# Mutational results for a minibinder against a Rhizobium/Agrobacterium integrase

The target was an integrase from the Rhizobium/Agrobacterium group, and the sequence shown may be one domain of it.

Target sequence: MSRLAKLEKAWVKASAEERLLFLKRVATQDVDLWSAIDPDRQQLIADGRYLLPSTVTRIERIMAKRSIRPDEVTAEIGFPGEGKTLIRALAKGASLRLAMVKALDAWLKRQALRGS

Starting design, the first working design: HSEEELEEIMAKRMKKNLLKEIDQAIEMFKSMGIDTSDLEKLKKKVEKMPPEFDGVTKENKKLAEIIAKGLAEAAQ

Predicted starting complex, target first:
């Protein structure tokens, strides 16, 4: 059995949670390979001014992992003092300025490169 | 909504997401034959705690520590 066939067999048997955790490990260890699989790195995180629900989950997960508050996130993206604006977008889906959406998109890509 | 209400909404969701991640870790450890007792103890602790940012982030760090320890021991 080829190495590729062994990988495919393990993947088929794996649970969704095992597959997700495995993909997180691969993305952390081999950023160049991961980038080759997804050549369009410009992924939509929002519908215009409104963050997608999946994006809200991603941001909140990063905040929990890094123990940082919304005001710290906005400071990191170049919008210091805008924590209330971000919290309204996360908690109740309020709109954000497009410049802030773009800055969050770049920030999310940087967080993905941090790994575990 | 007041600021405190919005922070509570966010913290509640973060707590729910943490519980979901603990369940995912339990499933992963079971599939790998790793003891789940520390994860199950953490789950019970998190279920009882109030939905506050500081508490949720502290227990998220604890989850990461338990996962890292279990995986390291399994690799030996």
């Amino acid at each position: 059995m080829s190495r590729l066939a062994k990988l495919e067999k393990a993947w088929v048997k794996a649970s969704a949670e095992e597959r997700l955790l495995f993909l997180k490990r691969v993305a952390t260890q081999d950023v160049d390979l991961w980038s080759a699989i997804d050549p369009d790195r410009q992924q939509l995180i929002a519908d215009g001014r409104y963050l997608l629900p999946s994006t809200v989950t991603r941001i909140e997960r990063i905040m929990a992992k890094r123990s940082i508050r919304p005001d710290e996130v906005t400071a990191e993206i170049g919008f210091p003092g805008e924590g209330k604006t971000l919290i309204r977008a996360l908690a109740k889906g309020a709109s954000l300025r497009l410049a802030m959406v773009k800055a969050l998109d770049a920030w999310l890509k940087r967080q993905a490169l941090r790994g575990s | 909504h007041s600021e405190e209400e919005l922070e509570e909404i966010m913290a509640k969701r973060m707590k729910k997401n943490l519980l979901k991640e603990i369940d995912q870790a339990i499933e992963m450890f079971k599939s790998m034959g790793i003891d789940t007792s520390d994860l199950e103890k953490l789950k019970k602790k998190v279920e009882k705690m109030p939905p506050e940012f500081d508490g949720v982030t502290k227990e998220n760090k604890k989850l990461a520590e338990i996962i890292a320890k279990g995986l390291a021991e399994a690799a030996q």

Every structure and every verdict on binding reported here was computed by prediction, not measured in an experiment.

## 1. I9E

The first mutation replaced I9, in helix 1 of the binder, with glutamate. In the starting design, I9 packed against A91, a small nonpolar residue in a helix of the target.

With I9E applied, binding to the target was presumably reduced, and the starting design was kept. The mutant gave no reliable docked arrangement, so no contact could be assigned to E9. The likely reason is polarity: a charged carboxylate is a poor replacement for a greasy side chain resting on an alanine.

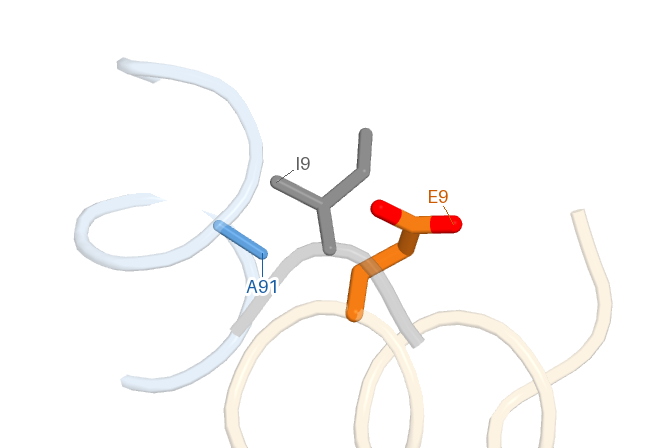
Close-up of I9E, with the old side chain in gray, the new one in orange and target residue A91 in blue. Only one of the repeated predictions is pictured each time, with dashes for its possible hydrogen bonds; the text follows the consensus of the predictions, so the two can differ.

## 2. R13Q

The second mutation changed R13, also in helix 1, to glutamine. R13 lay against target residue E60, formed a salt bridge with it, and hydrogen-bonded to the backbone of target residue L90.

Relative to the working design, predicted binding improved, and R13Q was carried forward. Q13 still lay against E60 and kept the hydrogen bond to the L90 backbone, while a hydrogen bond to E60 took the place of the salt bridge. Glutamine is neutral but can still hydrogen-bond, which fits the contacts that remained. Those contacts do not explain why losing a salt bridge should have helped.

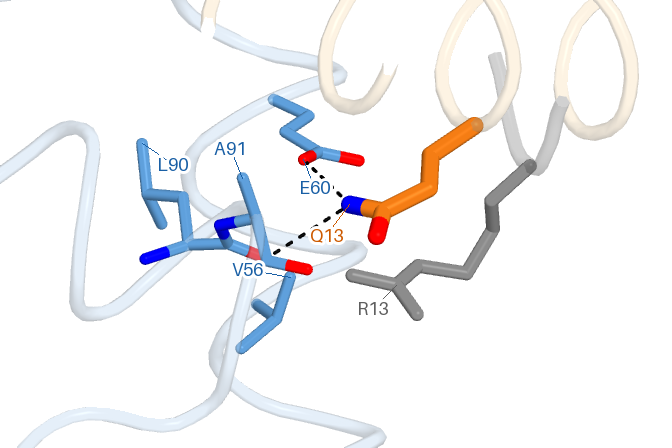
Close-up of R13Q with target residues V56, E60, L90 and A91.

## 3. E3L and T57L

This mutant carried two mutations to leucine. E3, near the start of helix 1, packed on target residue K84 and formed a salt bridge with it. T57, in helix 3, packed on A64 and S67 of the target.

Once E3L and T57L were in place, the binder was predicted to hold the target far more loosely, and neither mutation was kept. The model no longer settled on a dependable placement, so neither leucine had contacts to report. E3L removed a negative charge that had faced a lysine, which may have contributed. T57L put a larger, nonpolar side chain where a small one had fitted. The two changes were made together, so the loss cannot be assigned to either.

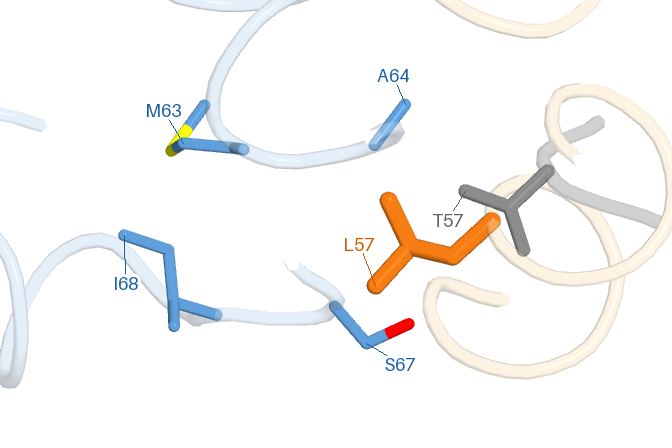
Close-up of T57L with target residues M63, A64, S67 and I68.

## 4. Q13K

Position 13 was changed again, this time from the newly accepted glutamine to lysine. Q13 packed on target residue E60 and hydrogen-bonded both to it and to the backbone of L90.

With Q13K applied, binding to the target was presumably much reduced, and Q13 stayed. No trustworthy pose emerged for the mutant. Opposite charges attract, so a lysine near E60 might have been expected to do well. Charge alone therefore does not account for this result, and the contacts offer no further explanation.

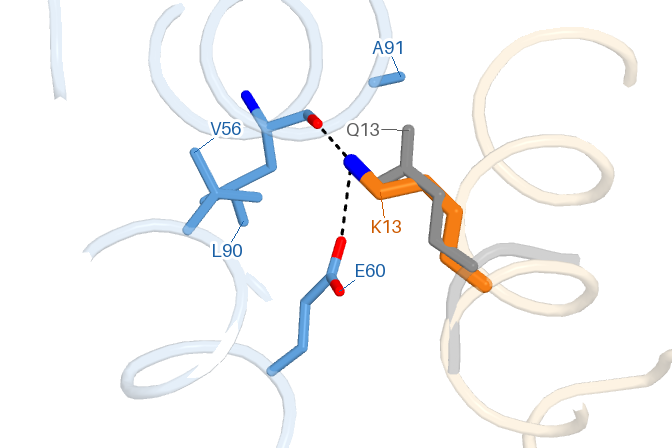
Close-up of Q13K with target residues V56, E60, L90 and A91.

## 5. F53R

The next mutation turned to helix 3 of the binder, replacing F53 with arginine. The phenylalanine packed on three consecutive residues in a loop of the target: S67, I68 and R69.

Relative to the working design, predicted binding deteriorated sharply, and F53 was retained. The interface could not be modelled with confidence, so R53 had no assigned contacts. A plausible reason is that arginine gave up the nonpolar aromatic ring and brought a positive charge close to R69, which is also positive.

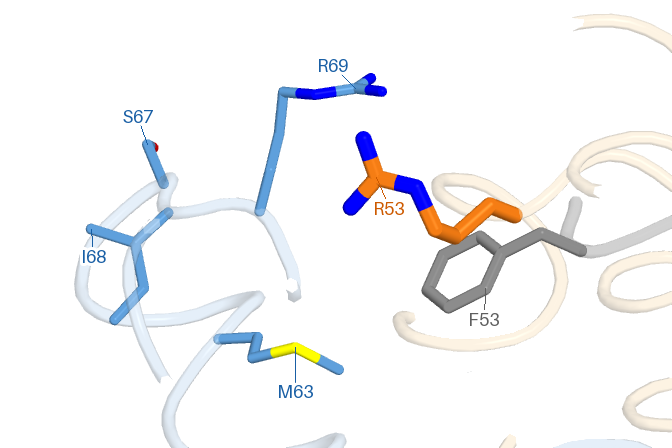
Close-up of F53R with target residues M63, S67, I68 and R69.

## 6. Q24L and F53V

Two mutations were combined here. Q24, in helix 1, made only marginal contact with target residue T28, and it became leucine. F53, still packed on S67, I68 and R69 of the target, became valine.

Once Q24L and F53V were in place, the binder was predicted to bind the target far more loosely, and both were dropped. The complex had no well-defined predicted geometry. Valine is nonpolar like phenylalanine but much smaller and not aromatic, so lost packing at position 53 is a reasonable suspect. Q24L was present as well, and its share is unknown.

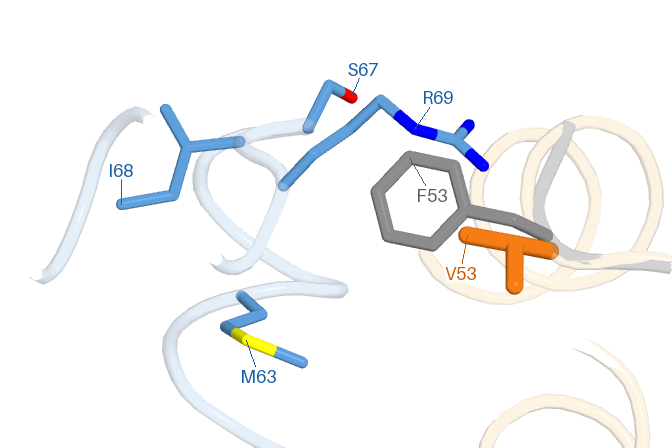
Close-up of F53V, the variant laid onto the earlier design's pose, with target residues M63, S67, I68 and R69.

## 7. M10R

M10, in helix 1, was mutated to arginine. The methionine packed on target residues E60, M63 and P70, a mixed patch of one acidic and two nonpolar side chains.

With M10R applied, binding to the target was presumably much reduced, and the working design was left as it was. The prediction gave no firm position for the mutant on the target. Arginine could in principle have been attracted to E60, but it would have placed a charge where an uncharged side chain had met M63 and P70. That mismatch in polarity is the likelier source of the loss.

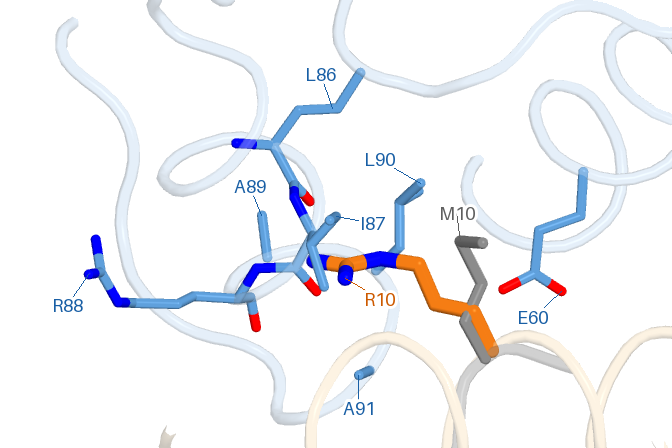
Close-up of M10R, the variant laid onto the earlier design's pose, with target residues E60, L86, I87, R88, A89, L90 and A91.

## 8. I9V

Position 9 was revisited with a conservative mutation, isoleucine to valine. I9 still packed on target residue A91.

Relative to the working design, predicted binding deteriorated, and I9 was kept. Unlike the glutamate tried earlier at this position, V9 was placed with confidence and still packed on A91. Valine is one methylene group smaller than isoleucine, so the plain loss may reflect reduced nonpolar contact, although the same target residue was touched.

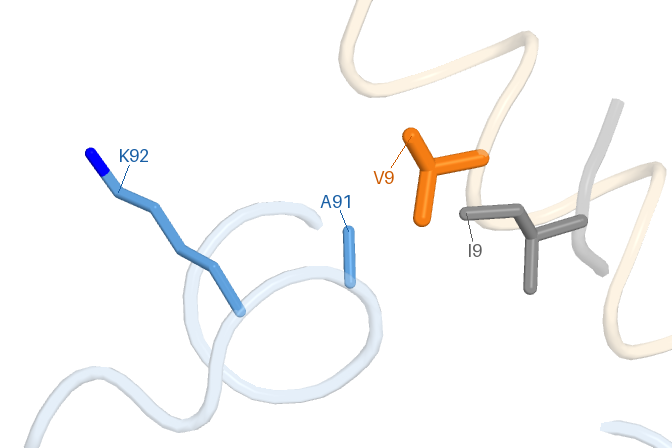
Close-up of I9V with target residues A91 and K92.

## 9. E7D

E7, in helix 1, was shortened to aspartate. The glutamate only grazed target residue I87, so it did not look like a major contact.

Once E7D was in place, the binder was predicted to bind the target far more loosely, and E7 was retained. The model lost its confident arrangement of the complex. Aspartate keeps the negative charge but is one methylene group shorter, so reach rather than charge is the property that changed. The slight contact with I87 does not explain why the loss was so large.

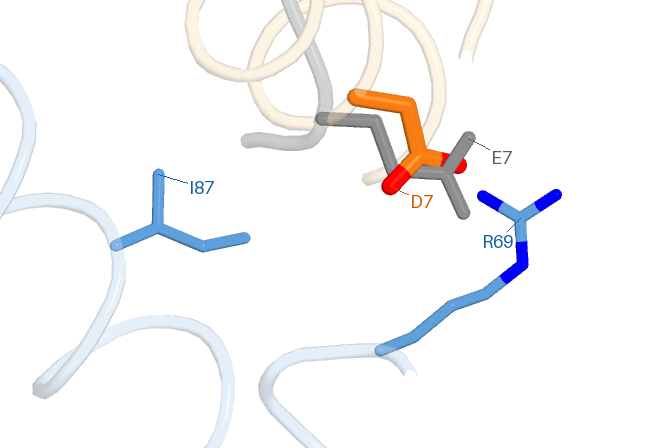
Close-up of E7D with target residues R69 and I87.

## 10. L6N

L6, one position earlier in helix 1, was mutated to asparagine. The leucine packed on I87 and K92, both in a helix of the target.

With L6N applied, binding to the target was presumably enhanced, and the mutation joined R13Q in the working design. N6 still packed on K92 but no longer on I87. A polar side chain may suit the neighborhood of a charged lysine better than leucine does. This is a tentative reading, because the mutant gained no new contact and lost one.

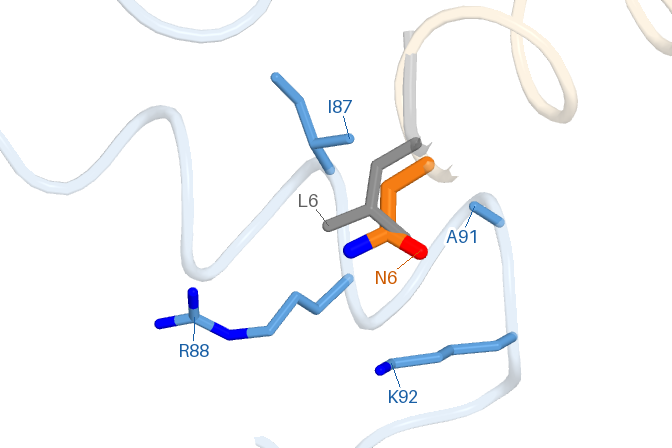
Close-up of L6N with target residues I87, R88, A91 and K92.

## 11. N17D and N60E

This mutant converted two asparagines to acidic residues. N17, in helix 1, hydrogen-bonded to target residue E60. N60, in helix 3, packed on A64 of the target.

Relative to the working design, predicted binding deteriorated markedly, and both asparagines were kept. No credible binding pose was obtained. N17D would have set a negative charge near E60, which is also negative, and repulsion there is a likely contributor. N60E was introduced at the same time, so its effect remains unresolved.

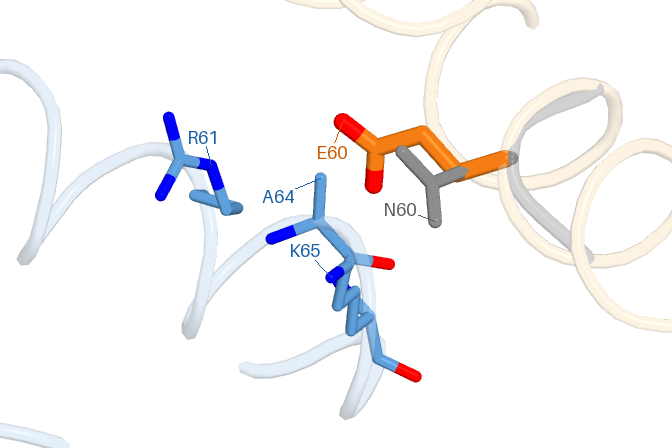
Close-up of N60E, the variant laid onto the earlier design's pose, with target residues R61, A64 and K65.

## 12. Q24A and E59H

Two mutations were again made together: Q24A in helix 1 and E59H in helix 3. Neither Q24 nor E59 had a lasting contact with the target in the working design.

Once Q24A and E59H were in place, the binder was predicted to bind the target more tightly, and both were carried forward with R13Q and L6N. A24 and H59 made no steady contact with the target either. The recorded change lay elsewhere: I9 of the binder now packed on target residue K92. The contacts do not show how the mutations produced that gain, or which of them mattered.

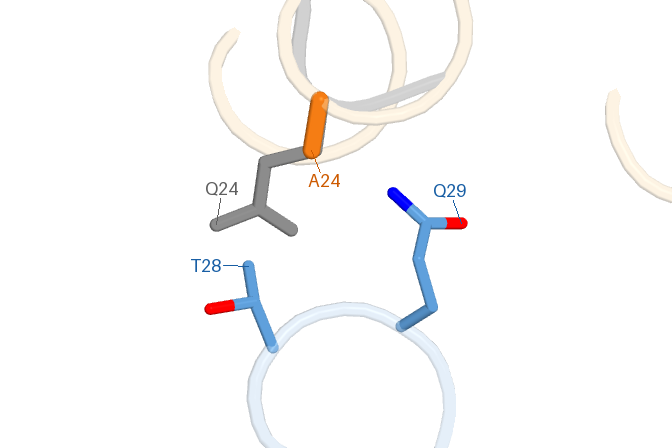
Close-up of Q24A, the old binder laid onto the new pose, with target residues T28 and Q29.

## 13. G55K

G55, in helix 3, was replaced with lysine. The glycine had no steady contact with the target, although it sits between two residues, F53 and T57, that did.

With G55K applied, binding to the target was presumably maintained at about the same level, and the working design was left unchanged. K55 also made no steady contact. The simplest reading is that this side chain lay away from the interface, so its added size and charge had little to act on.

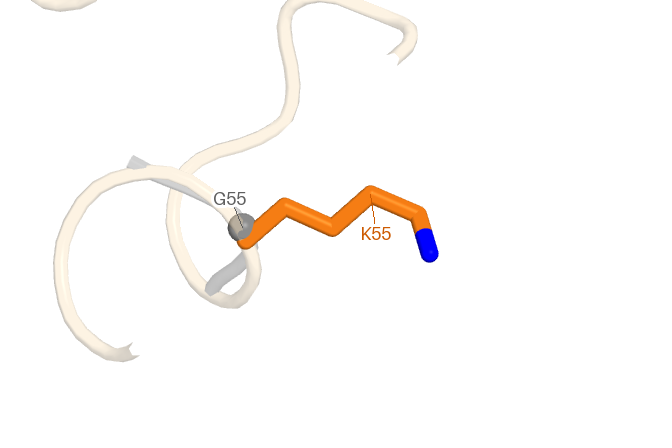
Close-up of G55K, where no target residue is close enough to be drawn.

## 14. E21D and N60L

This mutant paired E21D in helix 1 with N60L in helix 3. E21 formed a salt bridge with target residue R61, and N60 packed on target residue A64.

Relative to the working design, predicted binding deteriorated greatly, and neither mutation was accepted. The docked structure could not be predicted reliably. Aspartate carries the same charge as glutamate but is shorter, so the ion pair with R61 may have been weakened. N60L replaced a polar side chain with a nonpolar one, and the paired design does not reveal which change did the damage.

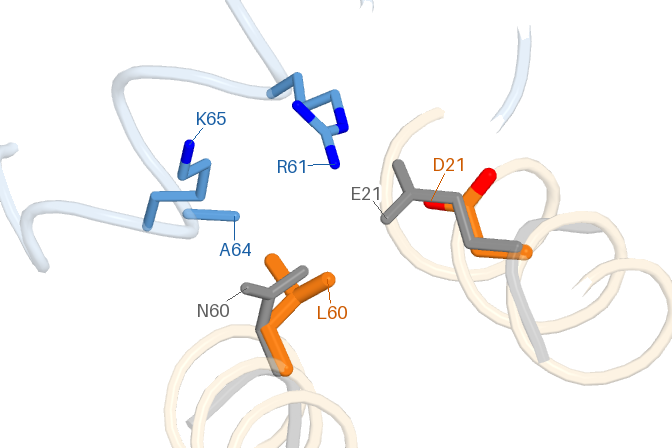
Close-up of E21D and N60L, the variant laid onto the earlier design's pose, with target residues R61, A64 and K65.

## 15. A25T

A25, in helix 1, was mutated to threonine. It had no steady contact with the target.

Once A25T was in place, the binder was predicted to bind the target about as before, and A25 stayed in the working design. T25 made no steady contact either. A small polar side chain in place of a small nonpolar one seems to have mattered little at a position that did not engage the target.

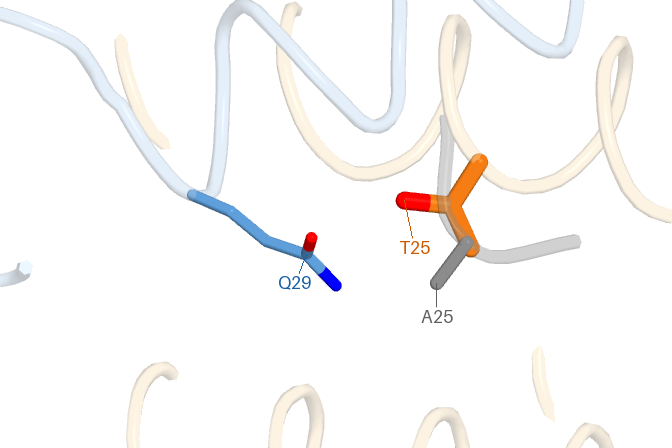
Close-up of A25T with target residue Q29.

## 16. F53N

F53 was mutated once more, now to asparagine. In the updated working design, the phenylalanine still packed on S67, I68 and R69 of the target loop.

With F53N applied, binding to the target was presumably much reduced, and F53 was retained. No solid pose was recovered for the mutant. Asparagine is uncharged, so charge repulsion cannot be the cause here. The loss of a large, nonpolar aromatic side chain is the more probable reason.

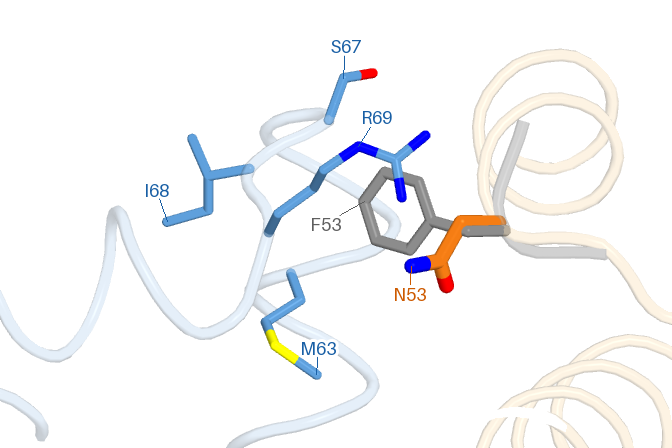
Close-up of F53N, the variant laid onto the earlier design's pose, with target residues M63, S67, I68 and R69.

## 17. E21A

Here E21 was mutated alone, to alanine. The glutamate's recorded contact was its salt bridge with target residue R61.

Relative to the working design, predicted binding deteriorated, and E21 was kept. A24 and A25 were already neighbors on this stretch of helix 1, but A21, unlike them, replaced a residue in contact with the target. The mutant was still placed on the target, and A21 made no steady contact. Alanine has no charge to pair with R61, so the lost salt bridge is the natural explanation.

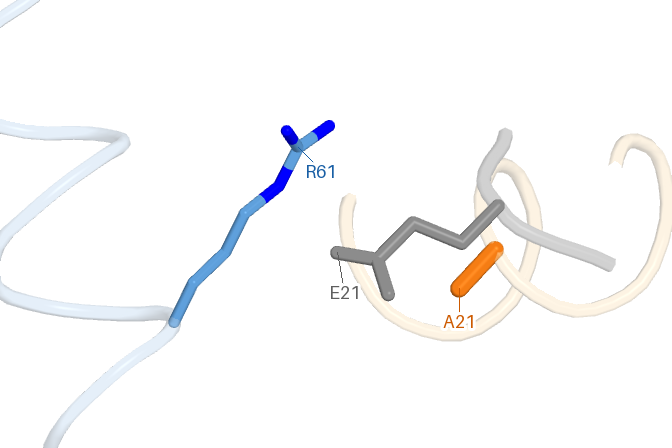
Close-up of E21A with target residue R61.

## 18. F53R, repeated in the updated design

F53R was tested again, now in a working design that also carried L6N, Q24A and E59H. F53 had the same three partners as before: S67, I68 and R69 of the target.

Once F53R was in place, the binder was predicted to bind the target far more loosely, and the mutation was again left out. As in the earlier background, no dependable arrangement resulted. The accepted mutations had not made arginine tolerable, consistent with a need for an aromatic, uncharged side chain beside R69.

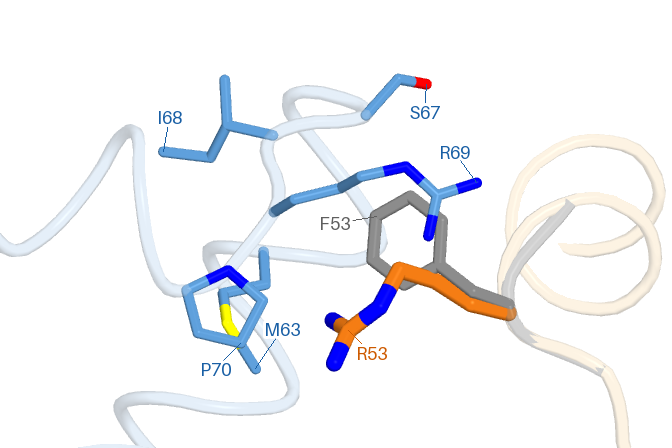
Close-up of F53R, the variant laid onto the earlier design's pose, with target residues M63, S67, I68, R69 and P70.

## 19. Q13E

The last mutation changed Q13 to glutamate. Q13 hydrogen-bonded to target residue E60 and to the backbone of target residue L90.

With Q13E applied, binding to the target was presumably much reduced, and Q13 was retained. This mutant did have a modelled interface: E13 packed on E60, placing two negative charges close together, and the hydrogen bonds to E60 and L90 were no longer present. Repulsion between like charges is the probable reason.

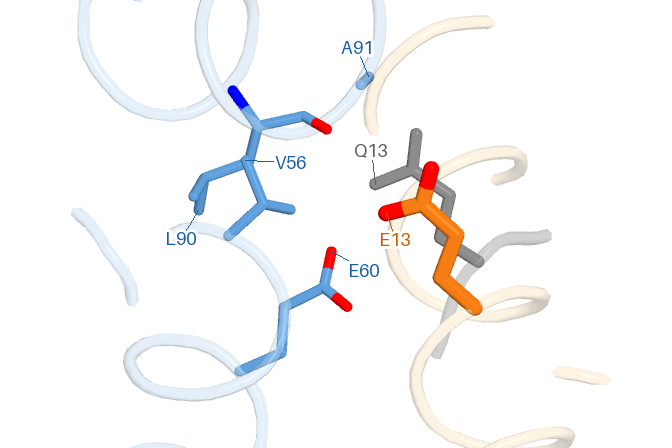
Close-up of Q13E with target residues V56, E60, L90 and A91.

## Final design

The best design was the working design reached with Q24A and E59H. It differed from the start by L6N, R13Q, Q24A and E59H, was predicted to bind far better than the starting design, and had a confidently modelled interface.

Final design: HSEEENEEIMAKQMKKNLLKEIDAAIEMFKSMGIDTSDLEKLKKKVEKMPPEFDGVTKHNKKLAEIIAKGLAEAAQ

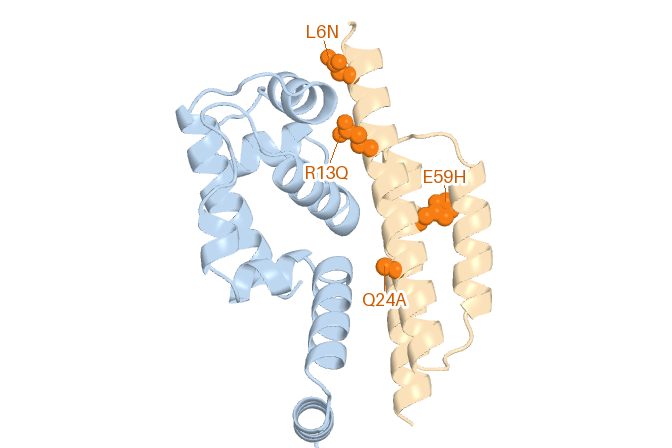
The whole final complex, with the target in pale blue, the binder in pale orange and the side chains that differ from the start shown as orange spheres.

## What this target wants from a binder

The predictions favored a binder that presents helix 1 to the target's helices and anchors helix 3 on the loop at S67, I68 and R69. F53 was the clearest anchor. Arginine and asparagine were both heavily penalized there, and valine failed alongside Q24L, so a large aromatic side chain is the favored choice.

Along helix 1, position 9 favored a full-sized nonpolar residue against A91: valine and glutamate were both worse than isoleucine. Position 10 favored methionine over arginine near M63 and P70. Position 6 favored asparagine over leucine beside K92, a reminder that more nonpolar surface is not always better.

Position 13 favored a neutral side chain that can hydrogen-bond to E60 and the L90 backbone. Glutamine outperformed arginine, lysine and glutamate, although the case of lysine shows that charge is not the whole story. Position 21 favored glutamate, whose salt bridge with R61 was missed when alanine replaced it. Position 7 favored glutamate over aspartate, for reasons the contacts leave open.

E3, N17, T57 and N60 also touched the target, but they were changed only in combination, so their individual needs remain uncertain. Keeping them is the cautious choice. M14 and D54 made contacts too, with D54 forming a salt bridge with R69, but neither was tested. Positions 25 and 55, away from the interface, tolerated change with little predicted effect.

The main things to avoid are a negative charge facing E60, a positive charge beside R69, and the loss of the aromatic ring at position 53.